# Editing a minibinder against a Crp/Fnr family regulator

The starting design is a 76-residue minibinder that lays its first helix and its C-terminal tail against a Crp/Fnr family transcriptional regulator from Marispirochaeta aestuarii.

Target: MDCCLLKISSENLHRVLTMHPQVAVRTVEILSHRLRFSHELMRRLGSHPAENRSAWLLLRLGEKLGRPWEGKNLINAPVSREELTTMIGITTETASRIVSRFQKKGLIESGRGWIAIKDPEGLKKLAEDLFD

Starting binder: SKAIVRVTLSNGKVYTKVVDARGMTRDDIGAYAQLQALIVFDDHKDDPGVNGRVRIVATDEDGNELFRQDARILNL

Here is the predicted structure of the unmutated complex.
């Protein structure tokens, strides 16, 4: 239904960035921030357990895509559960166990197509970087 | 000789960018418009009601449509 990402051919990208250097500078800045996000995911994949990575991702999505709902931070953005599991390198089965555990601990609520953060401080503790 | 790019964010606000379109094909204008939407979204991602859904419309100076897209930009 909706396009999840911008679609630009490499040829048109090259031409536009060459013709418009101010756009190129800003694009590099934005892509550098996104690369840092990808690096953090990869770093945690190699050094942190799935529960830590899941908590970290949920906090990050809540900061970027969340909105207030019934005293919680609702994430009902267009990111499927399959996309989430791919980002953090876990199986759907593992994701289900982690979501169930977070719900039992009162950290989140969830339903079809949404997750709401109830206790962001509890999630922060689970997401602590082992290499701080 | 100019293209006018209007980016509408999910909060209803519209941001306008004017570009010298000399030497640009329609595909180039579409690429430019998409990059401007990424930049506009990034500049306003913390504003209330902004969630990454964008509407992108580029026209010439006479209002003829050159490019249109509804897209979703993930803020990750």
């Amino acid at each position: 239904m909706d396009c999840c990402l911008l679609k630009i051919s490499s040829e048109n990208l090259h031409r536009v960035l060459t013709m418009h250097p101010q756009v190129a500078v800003r694009t590099v800045e934005i892509l550098s921030h996104r690369l840092r996000f990808s690096h953090e995911l990869m770093r945690r994949l190699g050094s942190h357990p799935a529960e830590n990575r899941s908590a970290w991702l949920l906090l990050r999505l809540g900061e970027k895509l969340g909105r207030p709902w019934e005293g919680k931070n609702l994430i009902n953005a267009p990111v499927s559960r399959e996309e989430l599991t791919t980002m953090i390198g876990i199986t759907t089965e593992t994701a289900s166990r982690i979501v169930s555990r977070f719900q039992k601990k009162g950290l989140i609520e969830s339903g079809r197509g949404w997750i709401a953060i109830k206790d962001p401080e509890g999630l922060k503790k689970l997401a602590e970087d082992l290499f701080d | 000789s100019k293209a006018i790019v209007r980016v509408t964010l999910s909060n209803g606000k519209v941001y306008t960018k004017v570009v010298d379109a000399r030497g640009m094909t329609r595909d180039d204008i579409g690429a430019y418009a998409q990059l401007q939407a990424l930049i506009v979204f990034d500049d306003h991602k913390d504003d209330p009601g902004v969630n990454g859904r964008v509407r992108i419309v580029a026209t010439d100076e006479d209002g003829n449509e050159l490019f249109r897209q509804d897209a979703r930009i993930l803020n990750l």

The binder's helix rests A31, Y32, L35, L38 and I39 on a mostly nonpolar target surface that includes I8, L13, V16, V23 and I30. Binder D28 pairs with target R15, and binder D42 and D43 with target R26. In the tail, L76 reaches the target's F37, L61 and M87.

All structures and binding effects here are computed, and only experiments could confirm them. Each variant is built on, and compared with, the best design so far, called the incumbent.

## The helix and the tail

Q: Binder Q34 lies against target L6 and I8 and hydrogen-bonds to the backbone of K7. What does Q34->L do?

A: Predicted binding is about the same, so the incumbent stays. Leucine keeps the packing but cannot make the hydrogen bond. Its greasier surface may offset that loss.

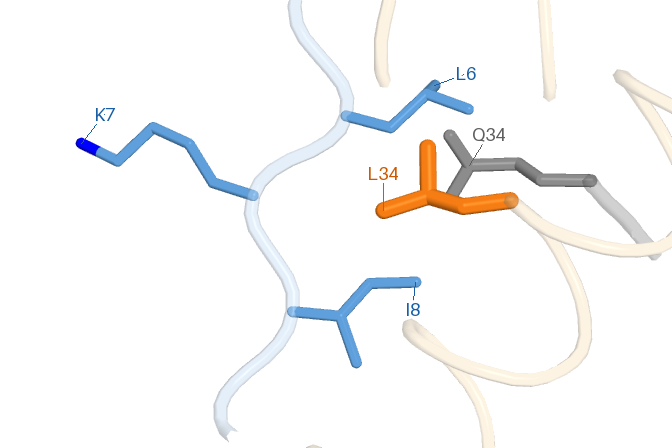
Q34->L beside target L6, K7 and I8, with the old side chain gray, the new one orange and target residues blue. The close-ups each come from a single predicted structure, whose polar contacts are dashed; the description keeps to bonds found in a majority of the models.

Q: Binder D43 forms a salt bridge with target R26, and the backbone of binder L74 hydrogen-bonds to target R34. How does D43->W/L74->E fare?

A: It scores below the incumbent, and the model finds no reliable placement for it. Removing a charge pair or adding a charge to the tail could each be responsible.

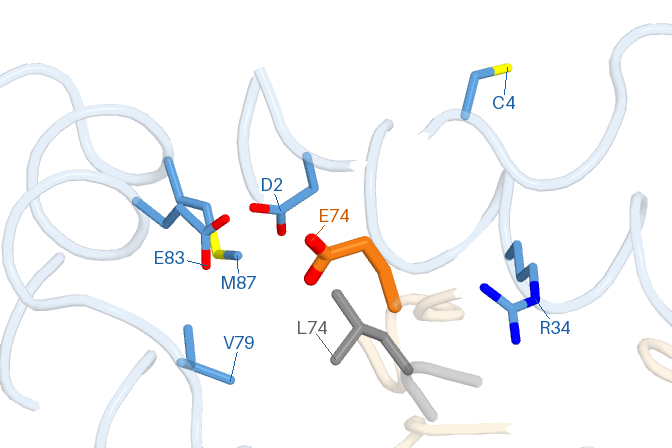
L74->E with target R34, V79, E83 and M87.

Q: Binder L35 nestles among target I8, L13 and V23, while binder L76 meets F37, L61 and M87. What follows from L35->M/L76->A?

A: Predicted binding is weaker. Methionine additionally reaches target V16 and T27. Alanine gains a backbone hydrogen bond to target K64 but keeps only F37 of its packing partners. The shrunken tail residue is a plausible cause, though neither edit is tested alone.

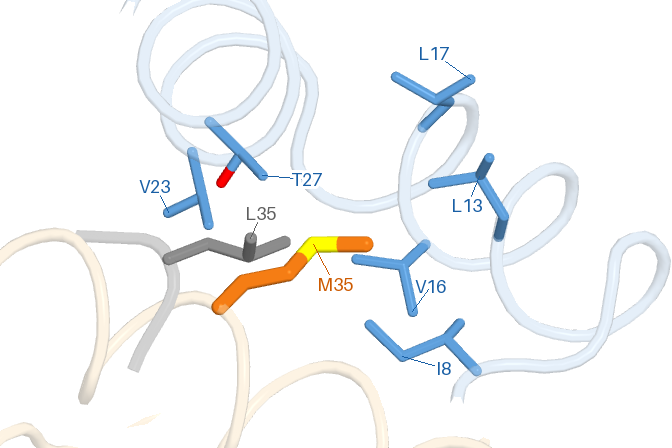
L35->M among target I8, L13, V16, V23 and T27.

Q: Binder Y32 covers target V16, H20 and V23, and binder D42 pairs with R26 and touches I30. What about Y32->H/D42->S?

A: This variant is less likely to bind, by the model, and its position on the target is uncertain. It gives up both nonpolar surface and a negative charge, and either may matter.

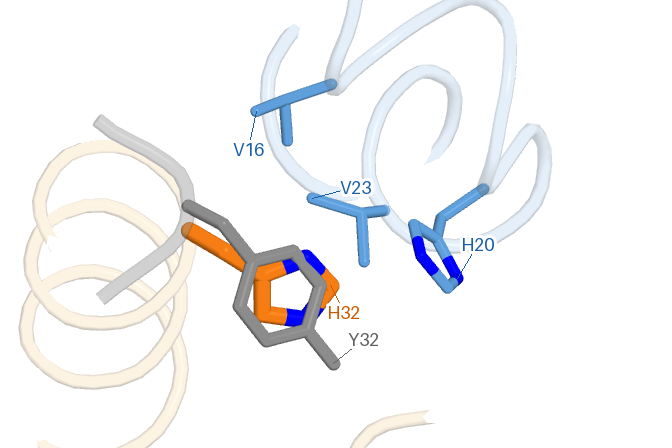
Y32->H near target V16, H20 and V23.

Q: Y32->I/L76->W changes the binder residue over target V16, H20 and V23, and the one against F37, L61 and M87. What happens?

A: It scores below the incumbent. Isoleucine no longer reaches target V23, and tryptophan trades M87 for V79. Both remain hydrophobic, which suggests that shape matters in at least one spot.

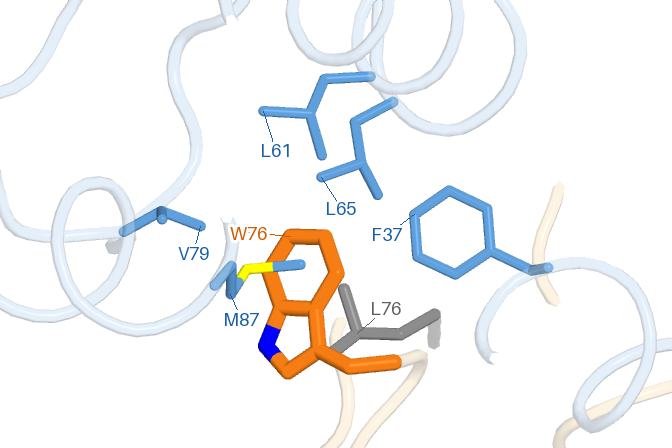
L76->W near target F37, L61, V79 and M87, with the old binder laid onto the new pose.

Q: What does L76->Y do alone, at that same patch of target F37, L61 and M87?

A: Predicted binding is essentially unchanged, and leucine stays. Tyrosine keeps F37 and M87, loses L61 and hydrogen-bonds to target E83. A ring evidently can fit here, without a net gain.

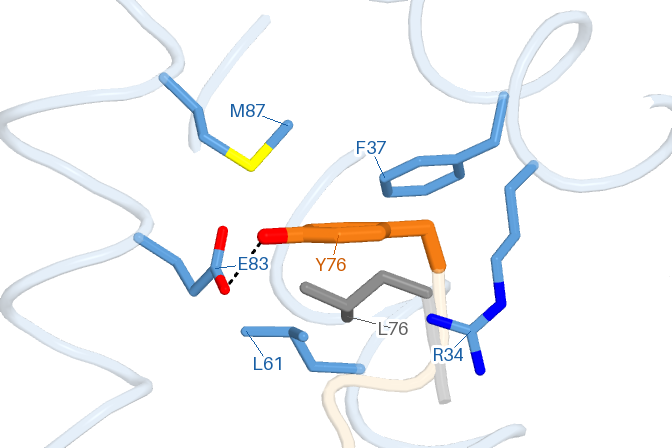
L76->Y with target F37, L61, E83 and M87.

## The strands and neighboring positions

Q: Binder D70, on the fourth strand, has no lasting contact with the target. Does D70->E matter?

A: It scores level with the incumbent and is not kept. Glutamate carries the same charge and likewise finds no steady partner.

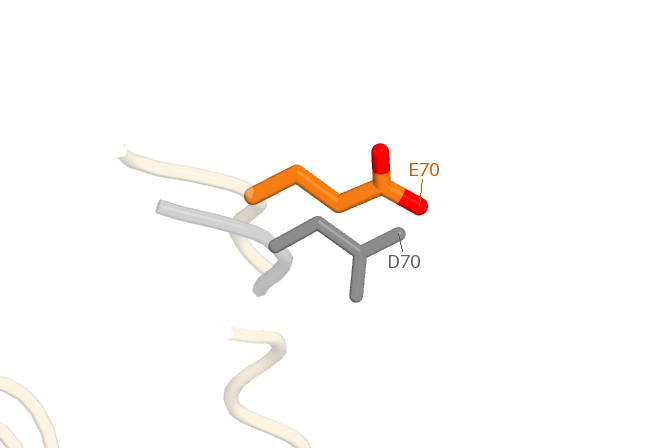
D70->E, with no target residue close enough to draw.

Q: Binder Y32 rests on target V16, H20 and V23, and binder L74 bonds through its backbone to R34. How does Y32->K/L74->Y compare?

A: Predicted binding is far weaker, with no dependable pose. Lysine would put a charge over a largely nonpolar patch, but the bulkier tail residue may contribute too.

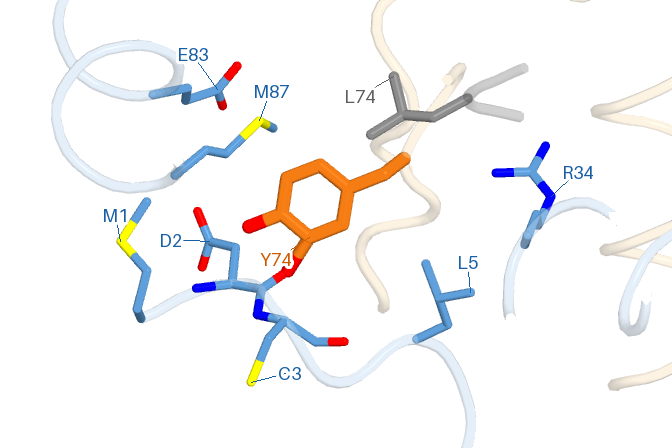
L74->Y with target D2, C3, L5, R34 and M87.

Q: Binder R72 forms a salt bridge with target D2 and touches C4, while binder N75 only grazes R34, K64 and L65. What does R72->I/N75->H do?

A: It is more likely to bind, by the model, and becomes the incumbent. I72 packs against target P78, and H75 remains peripheral. Binder L74 now meets target L61, L65 and M87, although L76 leaves F37. The tail seems to settle into a more hydrophobic fit that outweighs the lost salt bridge, but the credit belongs to the pair.

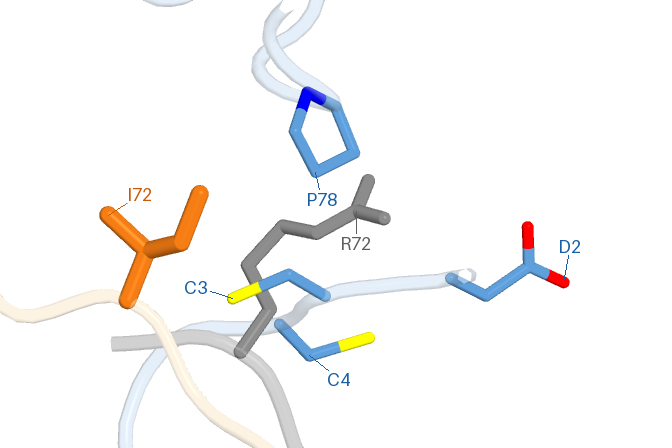
R72->I near target D2, C3, C4 and P78.

Q: Back on the helix, binder A31 sits against target I8 and N12. What is the effect of A31->G?

A: It scores far below the incumbent, and the model cannot place it with confidence. Glycine removes the packing methyl group and tends to destabilize helices, either of which could explain the drop.

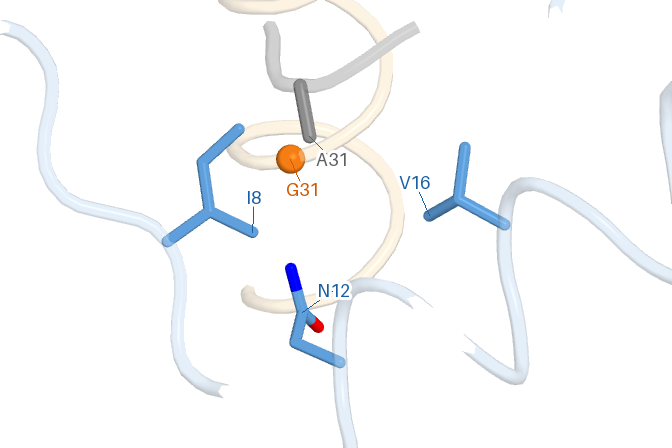
A31->G beside target I8, N12 and V16.

Q: Binder R53, on the third strand, hydrogen-bonds to the backbone of target N76. How does R53->Y fare?

A: Predicted binding is stronger, and the edit is carried forward. Tyrosine packs on target L65 and R67 and hydrogen-bonds to the L65 backbone. Binder N51, G52 and L74 also engage target K64, with G52 bonding backbone to backbone. The ring probably helps seat this whole loop while still offering a polar tip.

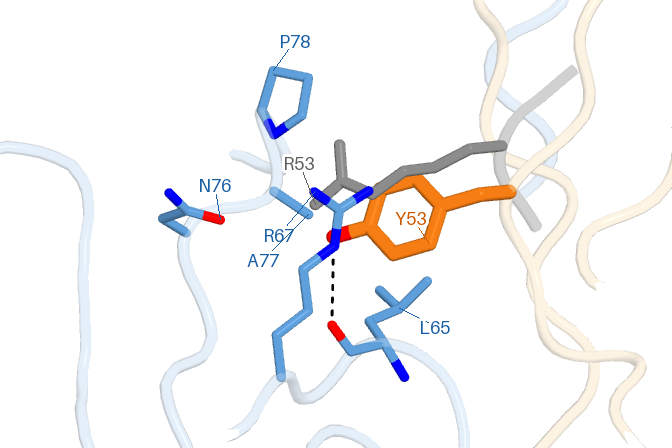
R53->Y with target L65, R67 and N76.

Q: Binder F41 just brushes target R34, and binder Q69 hydrogen-bonds to the backbone of L5. What comes of F41->H/Q69->K?

A: The pair scores above the incumbent and replaces it. Both new residues keep the old contacts, so these do not explain the gain. Elsewhere, binder D42 adds a salt bridge to target R34 as binder L74 releases it. Binder I72 bonds backbone to backbone with target C4, and binder I73 meets L6. The benefit may be indirect, and it cannot be assigned to one edit.

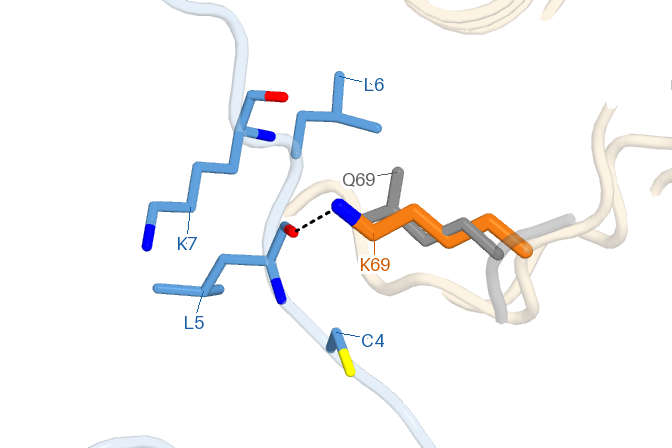
Q69->K beside target C4, L5, L6 and K7.

## The hydrophobic contacts of helix and tail

Q: Binder L38 touches target I30. Binder L76 now lies against W56, L57 and M87, with a backbone hydrogen bond to R60. What does L38->K/L76->F do?

A: The variant is much less likely to bind, by the model. K38 leaves target I30 for L6, and the salt bridge from binder D42 to target R34 disappears. F76 still packs, against target F37, L57, R60, L61 and M87. That makes lysine the likelier culprit, though it is not tested alone.

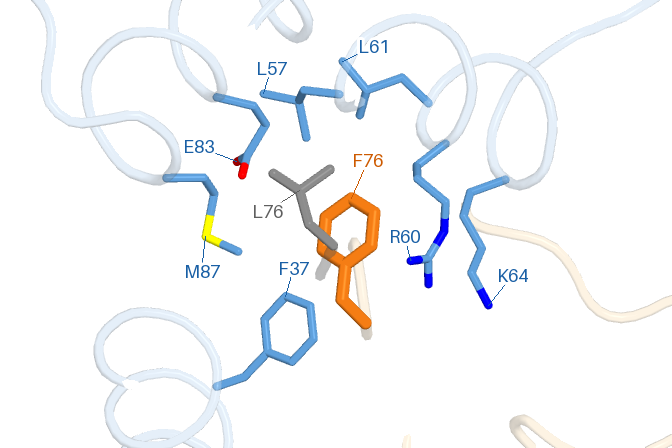
L76->F among target F37, L57, R60, L61 and M87.

Q: Binder D28 pairs with target R15 and hydrogen-bonds to N12, while binder L74 rests on L61, K64 and L65. How does D28->E/L74->I compare?

A: Predicted binding is weaker. Glutamate keeps the salt bridge but loses N12, and isoleucine retains only L65. Both edits preserve chemistry, so length or branching is the probable issue.

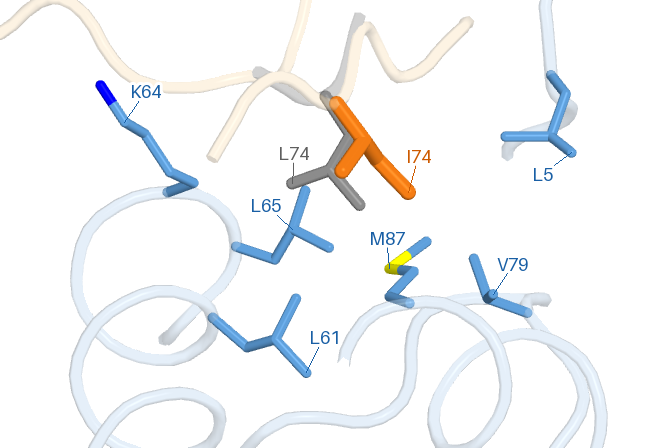
L74->I with target L61, K64 and L65.

Q: Binder L35 is now surrounded by target I8, L13, L17 and V23. What happens with L35->Q?

A: It scores below the incumbent. Glutamine hydrogen-bonds to target T27 but loses L17, and binder A31 and L38 slip off target I8 and I30. The new bond probably cannot repay the cost of burying an amide in a greasy pocket.

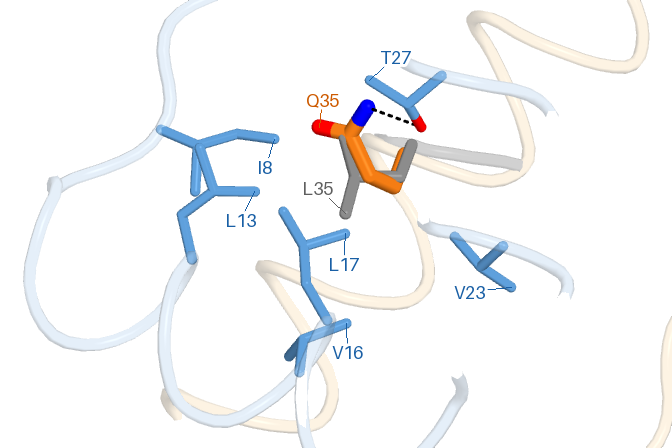
L35->Q among target I8, L13, L17, V23 and T27.

Q: Binder I72 packs on target L5 and L65 and shares a backbone hydrogen bond with C4. What does I72->T do?

A: It is less likely to bind, by the model. Threonine still touches L5 and L65, but the bond to C4 is gone. The smaller, more polar side chain may hold the strand less firmly.

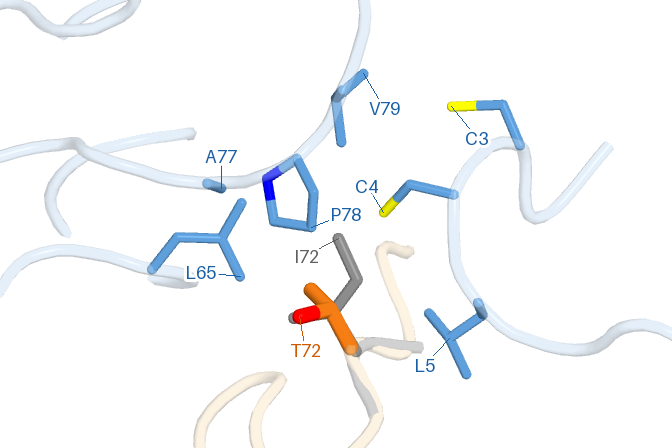
I72->T near target C4, L5 and L65.

## What this target wants

The best design carries F41->H/R53->Y/Q69->K/R72->I/N75->H. Its predicted binding is far stronger than the start's, and its interface is modelled with confidence.

Best binder: SKAIVRVTLSNGKVYTKVVDARGMTRDDIGAYAQLQALIVHDDHKDDPGVNGYVRIVATDEDGNELFRKDAIILHL

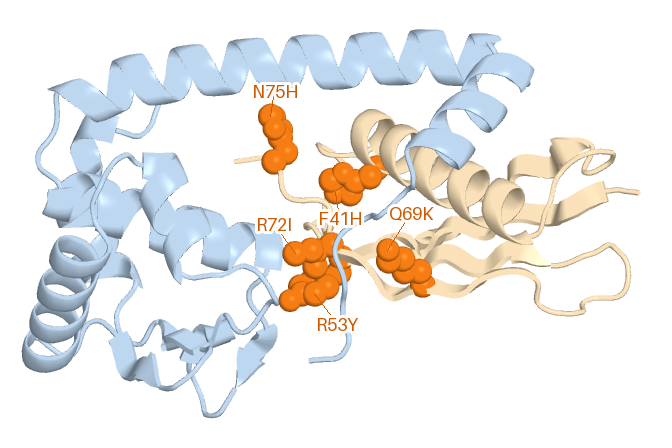
The whole complex, with the target pale blue, the binder pale orange and side chains that differ from the start as orange spheres.

On the binder's helix, the predictions favor alanine at 31 and leucine at 35, facing the nonpolar surface around target I8. With less direct evidence, they also favor keeping Y32, L38 and the acidic D28, D42 and D43, which meet target R15, R26 and R34.

Around target L65, they favor tyrosine at binder position 53, isoleucine at 72 and leucine at 74, supported by backbone hydrogen bonds to target C4 and K64. Binder position 76 appears to suit a sizeable hydrophobic residue, with leucine unbeaten. H41, K69 and H75 arrived in favorable pairs, so their individual worth is unknown. Positions 34 and 70 tolerate the edits tried.

The predictions argue against glycine at 31 and polar replacements at 35 or 72 and, more tentatively, against lysine at 32 or 38 and removing the acids that face target R26.